# Shaping a minibinder for a DUF4406 protein

The target is a DUF4406 domain-containing protein from an Anaerolineae bacterium, possibly just one domain of it. The site spans the target's two chain ends and nearby strands, loops and helices.

Target sequence: MEIFISQKVPRGDEELRLISDLLLATIKSAGHQPFFATDEIARADLTDPKEFMPFVRKHLADTDLFIVIYHPELRGGLIEAGIAYERRIPIWLCHKKGEKVSSSMLGCADIVITYNDVDDLKEKIKQRFLLS

Starting design, an 82-residue helical minibinder: MPVSPEEREELRRFYREAVRRVYRNLRRRGKSPEAIRAALRRLRRAYRDALRGRPPDLDFVASLYLDDEDVSALVELLRRLR

Co-folded model of the target and the binder:
């Protein structure tokens, strides 16, 4: 399956980096194809929004699952979630326990995964990807 | 590769329970009838593919629409069938 990961860029945020690493490892070992939008835009050297937004929209058209790691400063990810919602792509919203989350994000989600820390998120994600 | 008659019966029981739980969860989340039908069509396609031994796995496709409680219940169902 093609899995679109929407996450704030983890520059200087160790927790976000650990989350992106666990998602990458878990999704790949389950035999699926992860797409981290920020990494793929950078790899394609797309700096113009008029170029990278169509690129993102194209990848969403072939996406089987949309996973958003909520962050209060998340901006592009909110637009991506709206596109996924319109396309009826299943949406998993991951957020920390006790974190105040956008009502619009909660309303778009099919599954809400609340986690205490990165290890808790890891176990919840692994359980869903390694069902057998 | 075709699945065995035993595997077919296990898949059928799993599929029926997964449909019930997916429908219930999406109803609880206020999803439109159109969105629910789309999810159930996807689940049915995964079921047909599973009967032919093809990916994606039926259990993973069901988990796309299920909370942790329902995922745990389906995992337990699989353990009892084995």
């Amino acid at each position: 399956m093609e899995i679109f990961i929407s996450q704030k860029v983890p520059r200087g945020d160790e927790e976000l980096r650990l989350i992106s690493d666990l998602l990458l490892a878990t999704i790949k070992s389950a035999g699926h194809q992860p797409f981290f939008a920020t990494d793929e835009i950078a790899r394609a050297d797309l700096t113009d929004p008029k170029e990278f937004m169509p690129f993102v929209r194209k990848h969403l058209a072939d996406t089987d699952l949309f996973i958003v790691i909520y962050h209060p400063e998340l901006r592009g990810g909110l637009i991506e979630a709206g596109i996924a919602y319109e396309r009826r792509i299943p949406i998993w919203l991951c957020h920390k326990k006790g974190e105040k989350v956008s009502s619009s994000m909660l309303g778009c989600a099919d599954i809400v995964i609340t986690y205490n820390d990165v290890d808790d998120l890891k176990e919840k994600i692994k359980q869903r990807f390694l069902l057998s | 590769m075709p699945v065995s008659p035993e595997e077919r019966e296990e898949l059928r029981r799993f599929y029926r329970e997964a449909v019930r739980r997916v429908y219930r969860n999406l109803r609880r989340r206020g999803k439109s009838p159109e969105a629910i039908r789309a999810a159930l069509r996807r689940l049915r396609r995964a079921y047909r593919d599973a009967l032919r031994g093809r990916p994606p796995d039926l259990d993973f496709v069901a988990s796309l629409y299920l909370d942790d409680e329902d995922v745990s219940a389906l995992v337990e169902l699989l353990r009892r069938l084995r």

All structures and binding effects here are computed and would need confirming by experiment. Every edit is made in the binder, and each mutant is compared with the working design, the best one so far.

## 1. Leu64

Q: What happens when we change leucine 64 to serine in helix 3?

A: The mutant is predicted to bind more weakly, and is set aside. Leu64 rests against target Leu65, Pro90 and Trp92, with a backbone hydrogen bond to Trp92. With serine, no reliable binding arrangement emerges. A small polar side chain probably cannot cover this hydrophobic patch.

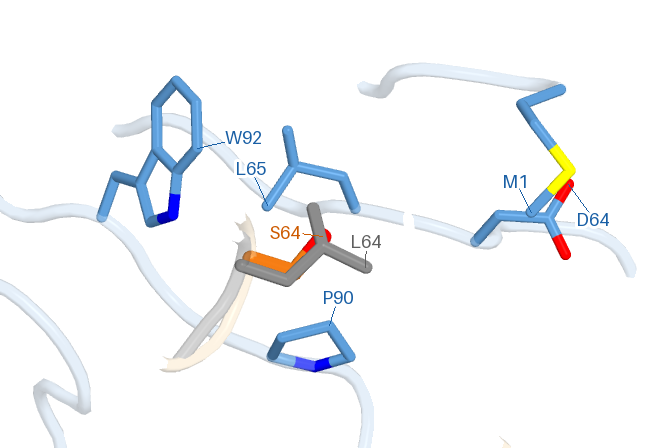
Leucine 64 to serine near target Leu65, Pro90 and Trp92, with the old side chain gray, the new one orange and target residues blue. Each close-up shows one of several predicted models, with close polar atoms joined by dashes; the text goes by what most predictions agree on, which may be fewer bonds.

## 2. Val75

Q: What about valine 75 to alanine in helix 4?

A: This edit is predicted to be tolerated, without benefit, so valine stays. Both side chains only graze target Leu131, suggesting there is little to lose.

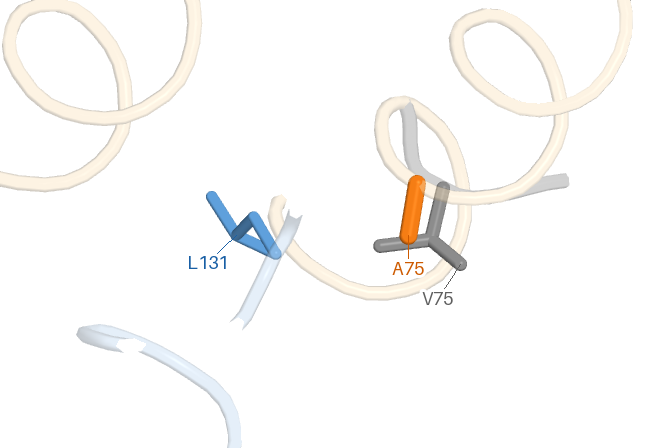
Valine 75 to alanine beside target Leu131.

## 3. Phe60

Q: How does phenylalanine 60 to leucine, in helix 3, fare?

A: Predicted binding is about the same, and phenylalanine stays. Phe60 lies against target Met1, His32 and Phe129; leucine loses only His32. An aromatic ring seems dispensable if the replacement is hydrophobic and fits.

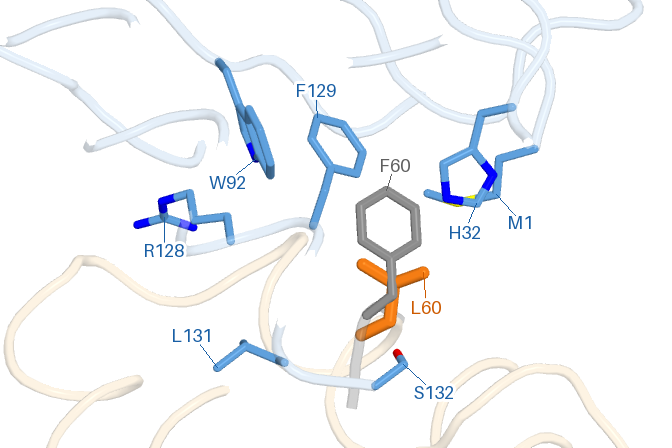
Phenylalanine 60 to leucine among target Met1, His32 and Phe129.

## 4. Phe60

Q: And phenylalanine 60 to tyrosine?

A: Tyrosine is predicted to be severely damaging and is rejected. The mutant has no dependable placement on the target. The pocket around target Met1, His32 and Phe129 may lack room for the added hydroxyl, or a hydrogen-bonding partner for it.

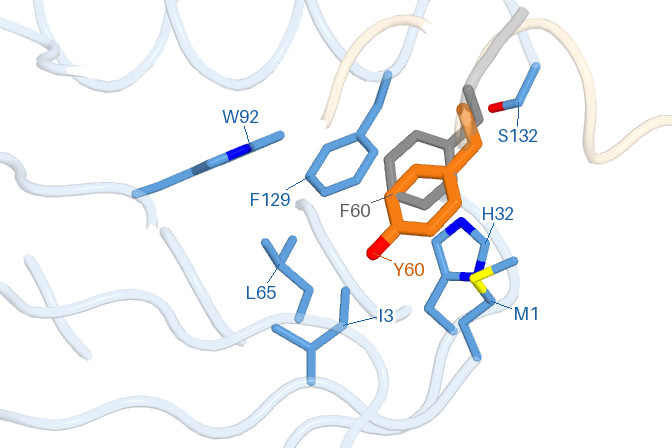
Phenylalanine 60 to tyrosine among target Met1, Ile3, His32 and Phe129.

## 5. Tyr65

Q: What follows from tyrosine 65 to histidine in helix 3?

A: The edit is expected to reduce affinity sharply, so it is dropped. Tyr65 leans on target Pro90, whereas the mutant cannot be docked with confidence. Aromatic rings pair well with proline, and histidine's smaller, more polar ring may be a poor substitute.

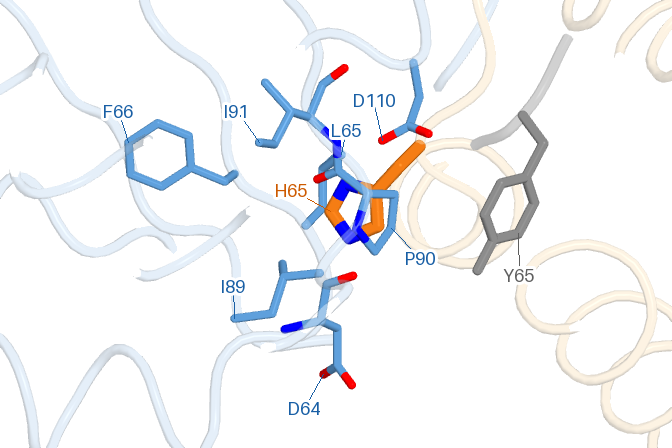
Tyrosine 65 to histidine, overlaid on the working design's pose, near target Ile89, Pro90 and Asp110.

## 6. Asp59

Q: What does aspartate 59 to glycine do in helix 3?

A: It is predicted to improve binding, and this mutant becomes the working design. Asp59 presses against target Leu131, which glycine only brushes. Binder Phe60 now forms a backbone-to-backbone hydrogen bond with that leucine and contacts target Ser132, while binder Leu74 also reaches the leucine. Removing a charged side chain may let the target's tail settle closer.

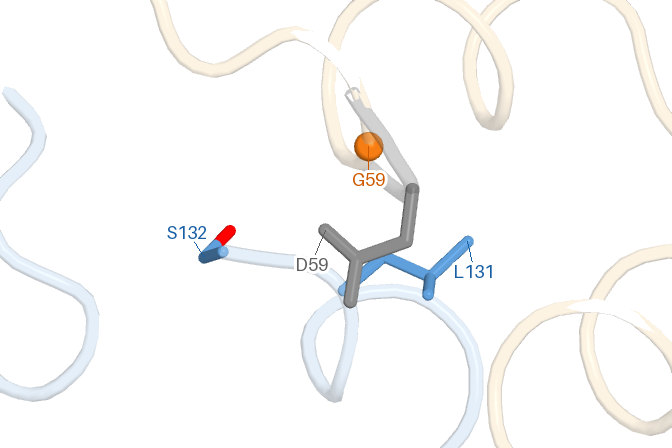
Aspartate 59 to glycine beside target Leu131 and Ser132.

## 7. Leu64

Q: What if we change leucine 64 to methionine?

A: The mutant is predicted to bind more tightly and is carried forward. Met64 keeps the contacts with target Leu65 and Pro90 and the backbone bond to Trp92, and adds target Met1. Binder Phe60 also gains target Ile3. A longer, flexible hydrophobic chain probably covers the patch better than leucine or serine.

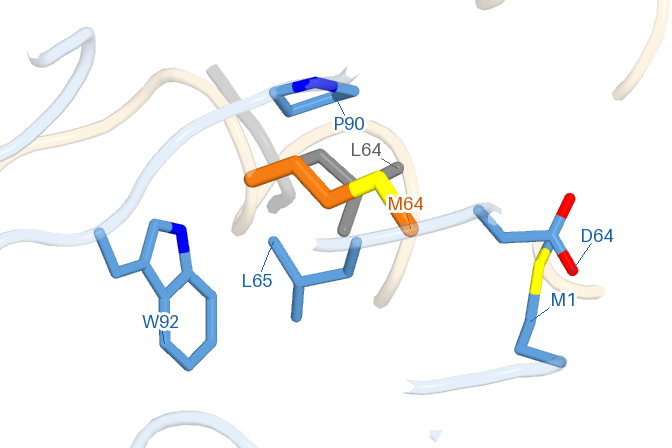
Leucine 64 to methionine among target Met1, Leu65, Pro90 and Trp92.

## 8. Pro56

Q: How about proline 56 to glycine, in the loop before helix 3?

A: This edit is predicted to be advantageous and joins the working design. Neither residue has a lasting target contact, so the cause is unclear. A looser loop might help helix 3 settle: binder Ser63 gains a hydrogen bond to the backbone of target Arg128.

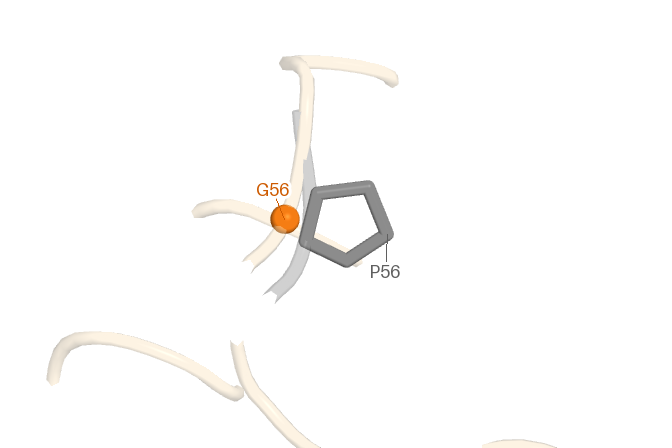
Proline 56 to glycine, with no target residue close enough to draw.

## 9. Arg42

Q: What comes of arginine 42 to glutamate in helix 2?

A: It is predicted to impair binding greatly, and arginine stays. Arg42 forms a salt bridge with target Asp64 and a hydrogen bond to its backbone. Glutamate loses both, merely skims target Met1, and probably repels the aspartate.

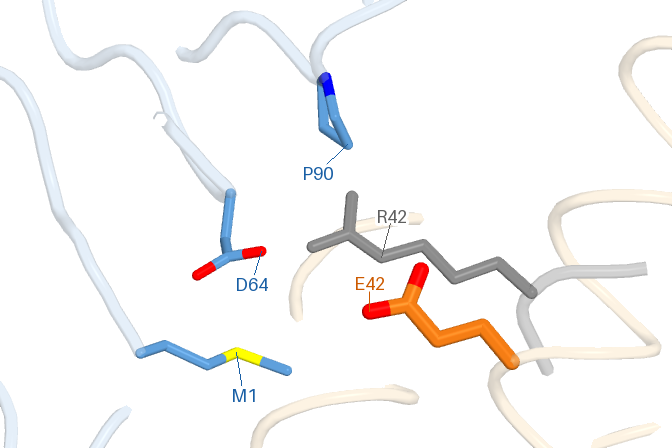
Arginine 42 to glutamate near target Met1, Asp64 and Pro90.

## 10. Phe14, Asn25, Asp67 and Val75

Q: What if we combine phenylalanine 14 to arginine and asparagine 25 to aspartate in helix 1, aspartate 67 to glutamine after helix 3, and valine 75 to glutamate?

A: Affinity is expected to stay about level, and none is kept. Arg14 trades contact with target Leu131 for a hydrogen bond to target Ser132's backbone. Glu75 keeps target Leu131 but loses Leu130, while positions 25 and 67 engage little either way. Gains and losses may cancel, but the effects cannot be separated.

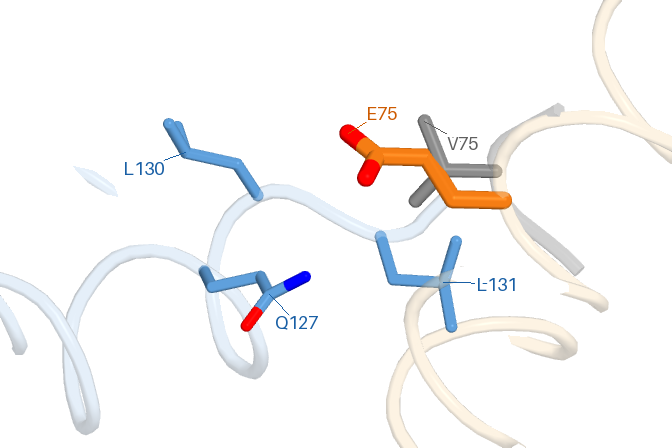
Valine 75 to glutamate near target Gln127, Leu130 and Leu131.

## 11. Ala38

Q: How does alanine 38 to glutamate, in helix 2, turn out?

A: The mutant is predicted to bind more weakly, so it is not adopted. Like alanine, glutamate only grazes target Arg88, forming no salt bridge. Binder Met64 loses target Met1 and Asp64, and binder Phe14 loses target Leu131, hinting at a shifted fit.

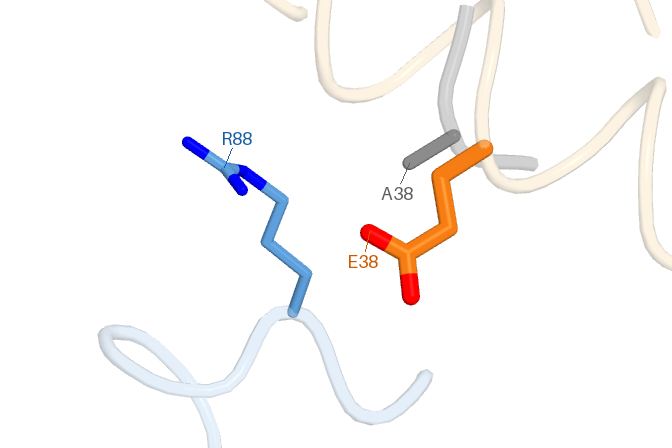
Alanine 38 to glutamate beside target Arg88.

## 12. Ser63

Q: What is the effect of serine 63 to threonine in helix 3?

A: Threonine is expected to reduce affinity, and serine remains. The binder's backbone bond to target Arg128 survives, but the side-chain hydrogen bond is lost. Thr63 instead presses on target Arg128 and Leu131, and binder Leu74 loses that leucine. The extra methyl may crowd the site.

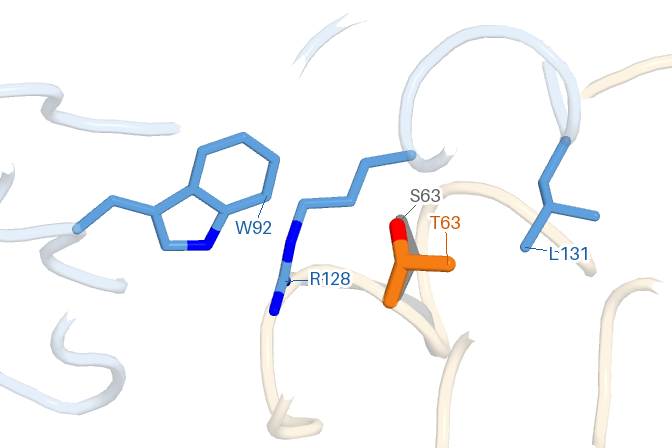
Serine 63 to threonine near target Trp92, Arg128 and Leu131.

## 13. Arg20, Ala38, Asp67 and Ser72

Q: What about arginine 20 to alanine in helix 1, alanine 38 to valine, aspartate 67 to threonine, and serine 72 to alanine in helix 4, all together?

A: The combination is expected to enhance affinity, and all four enter the working design. Val38 sits against target Arg88, and binder Arg42 moves its hydrogen bond from target Asp64's backbone to Arg88's. Ala72 gives up a hydrogen bond to target Gln127. Position 20 still has no stable contact, and 67 only brushes the target. No single edit can take the credit.

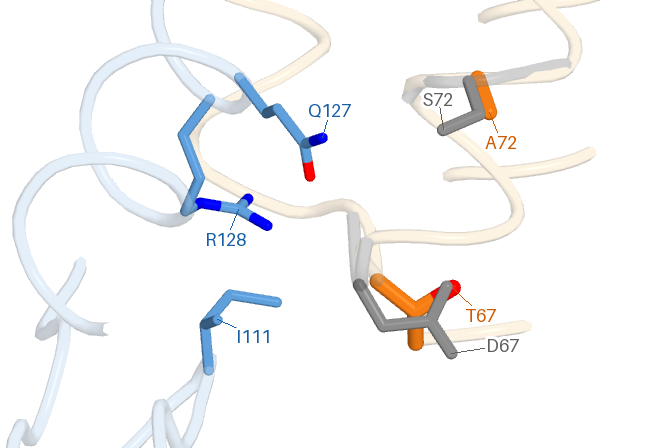
Aspartate 67 to threonine and serine 72 to alanine near target Ile111, Gln127 and Arg128.

## 14. Leu66

Q: Where does leucine 66 to asparagine, just after helix 3, leave us?

A: The mutant is predicted to bind far more weakly and is discarded. The backbone bond to target Arg128 persists, but binder Val71 and Leu74 both lose target Leu131. Leucine may act indirectly, holding helix 4 in position.

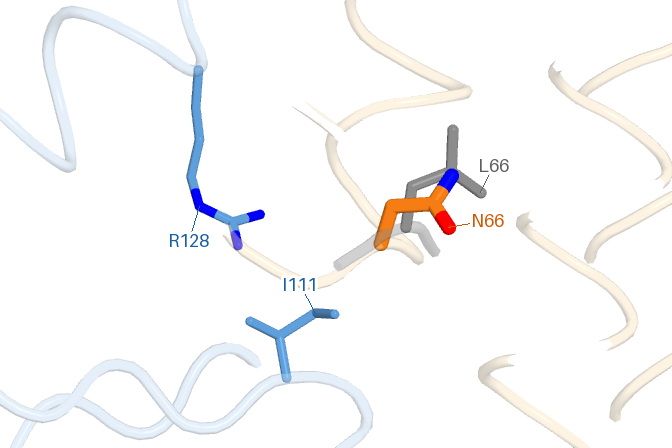
Leucine 66 to asparagine near target Ile111 and Arg128.

## 15. Asp57

Q: And aspartate 57 to lysine, in the loop before helix 3?

A: Lysine is predicted to be very damaging, so aspartate stays. Asp57 lies against target Met1, while lysine finds no lasting partner. The acid may complement the target's positively charged amino terminus, although no salt bridge is seen.

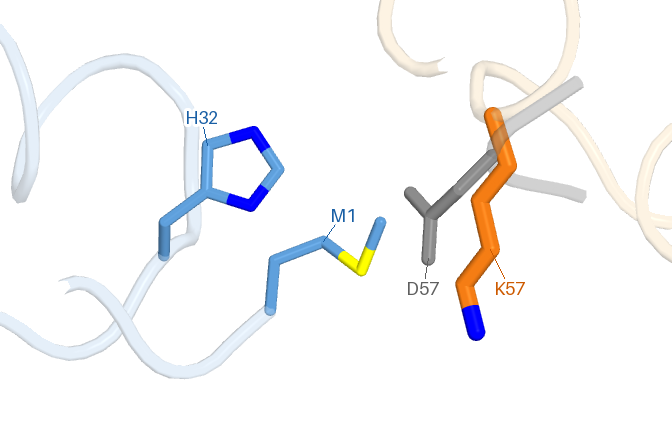
Aspartate 57 to lysine near target Met1 and His32.

## 16. Leu78

Q: What happens with leucine 78 to valine in helix 4?

A: Predicted binding is essentially unchanged, and leucine is retained. Valine loses only a glancing contact with target Leu131. Salt bridges appear from binder Glu34 to target Arg88 and from binder Arg42 to target Asp64, without net benefit.

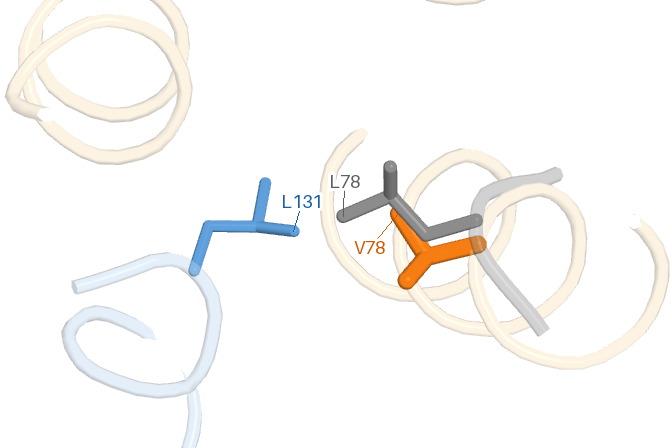
Leucine 78 to valine near target Leu131.

## 17. Phe60

Q: What does phenylalanine 60 to tryptophan do?

A: It is predicted to impair binding, and phenylalanine stays. Trp60 touches the same target residues, Met1, Ile3, His32, Leu65, Phe129 and Ser132, but loses the backbone hydrogen bond with Leu131. The bulkier ring probably displaces the backbone.

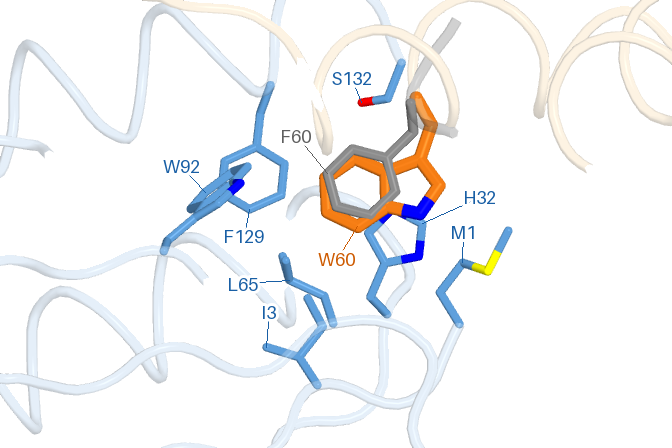
Phenylalanine 60 to tryptophan among target Met1, Ile3, His32, Leu65 and Phe129.

## What this target wants

The best design is mutant 13, which carries Ala20, Val38, Gly56, Gly59, Met64, Thr67 and Ala72. It is predicted to bind far more tightly than the starting design, with a confidently modelled interface.

Final sequence: MPVSPEEREELRRFYREAVARVYRNLRRRGKSPEAIRVALRRLRRAYRDALRGRPGDLGFVASMYLTDEDVAALVELLRRLR

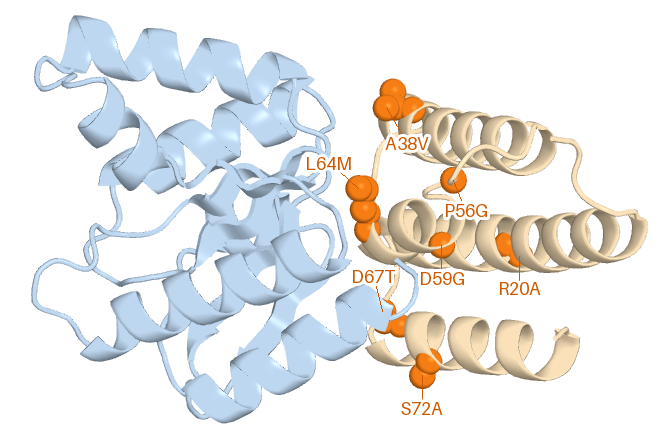
The final complex, with the target pale blue, the binder pale orange and side chains that differ from the start as orange spheres.

The predictions favor a hydrophobic center on binder helix 3: phenylalanine at 60 (leucine was tolerated earlier), methionine at 64, and tyrosine at 65 against target Pro90. They favor glycine at 56 and 59, serine at 63 and leucine at 66. Backbone hydrogen bonds link this stretch to target Trp92, Arg128 and Leu131, while binder Phe14, Val71, Leu74 and Val75 gather around that leucine.

At the rim, the predictions favor Arg42 and Asp57 over the opposite charges. Binder Lys31 and Asp68 form salt bridges with target Asp110 and Arg128, respectively, though neither was edited. Positions 75 and 78 appear more forgiving.

The changes to avoid, by these predictions, are side chains larger than phenylalanine at 60, threonine at 63, glutamate at 38, charge reversal at 42 or 57, and smaller or more polar replacements at 64, 65 and 66.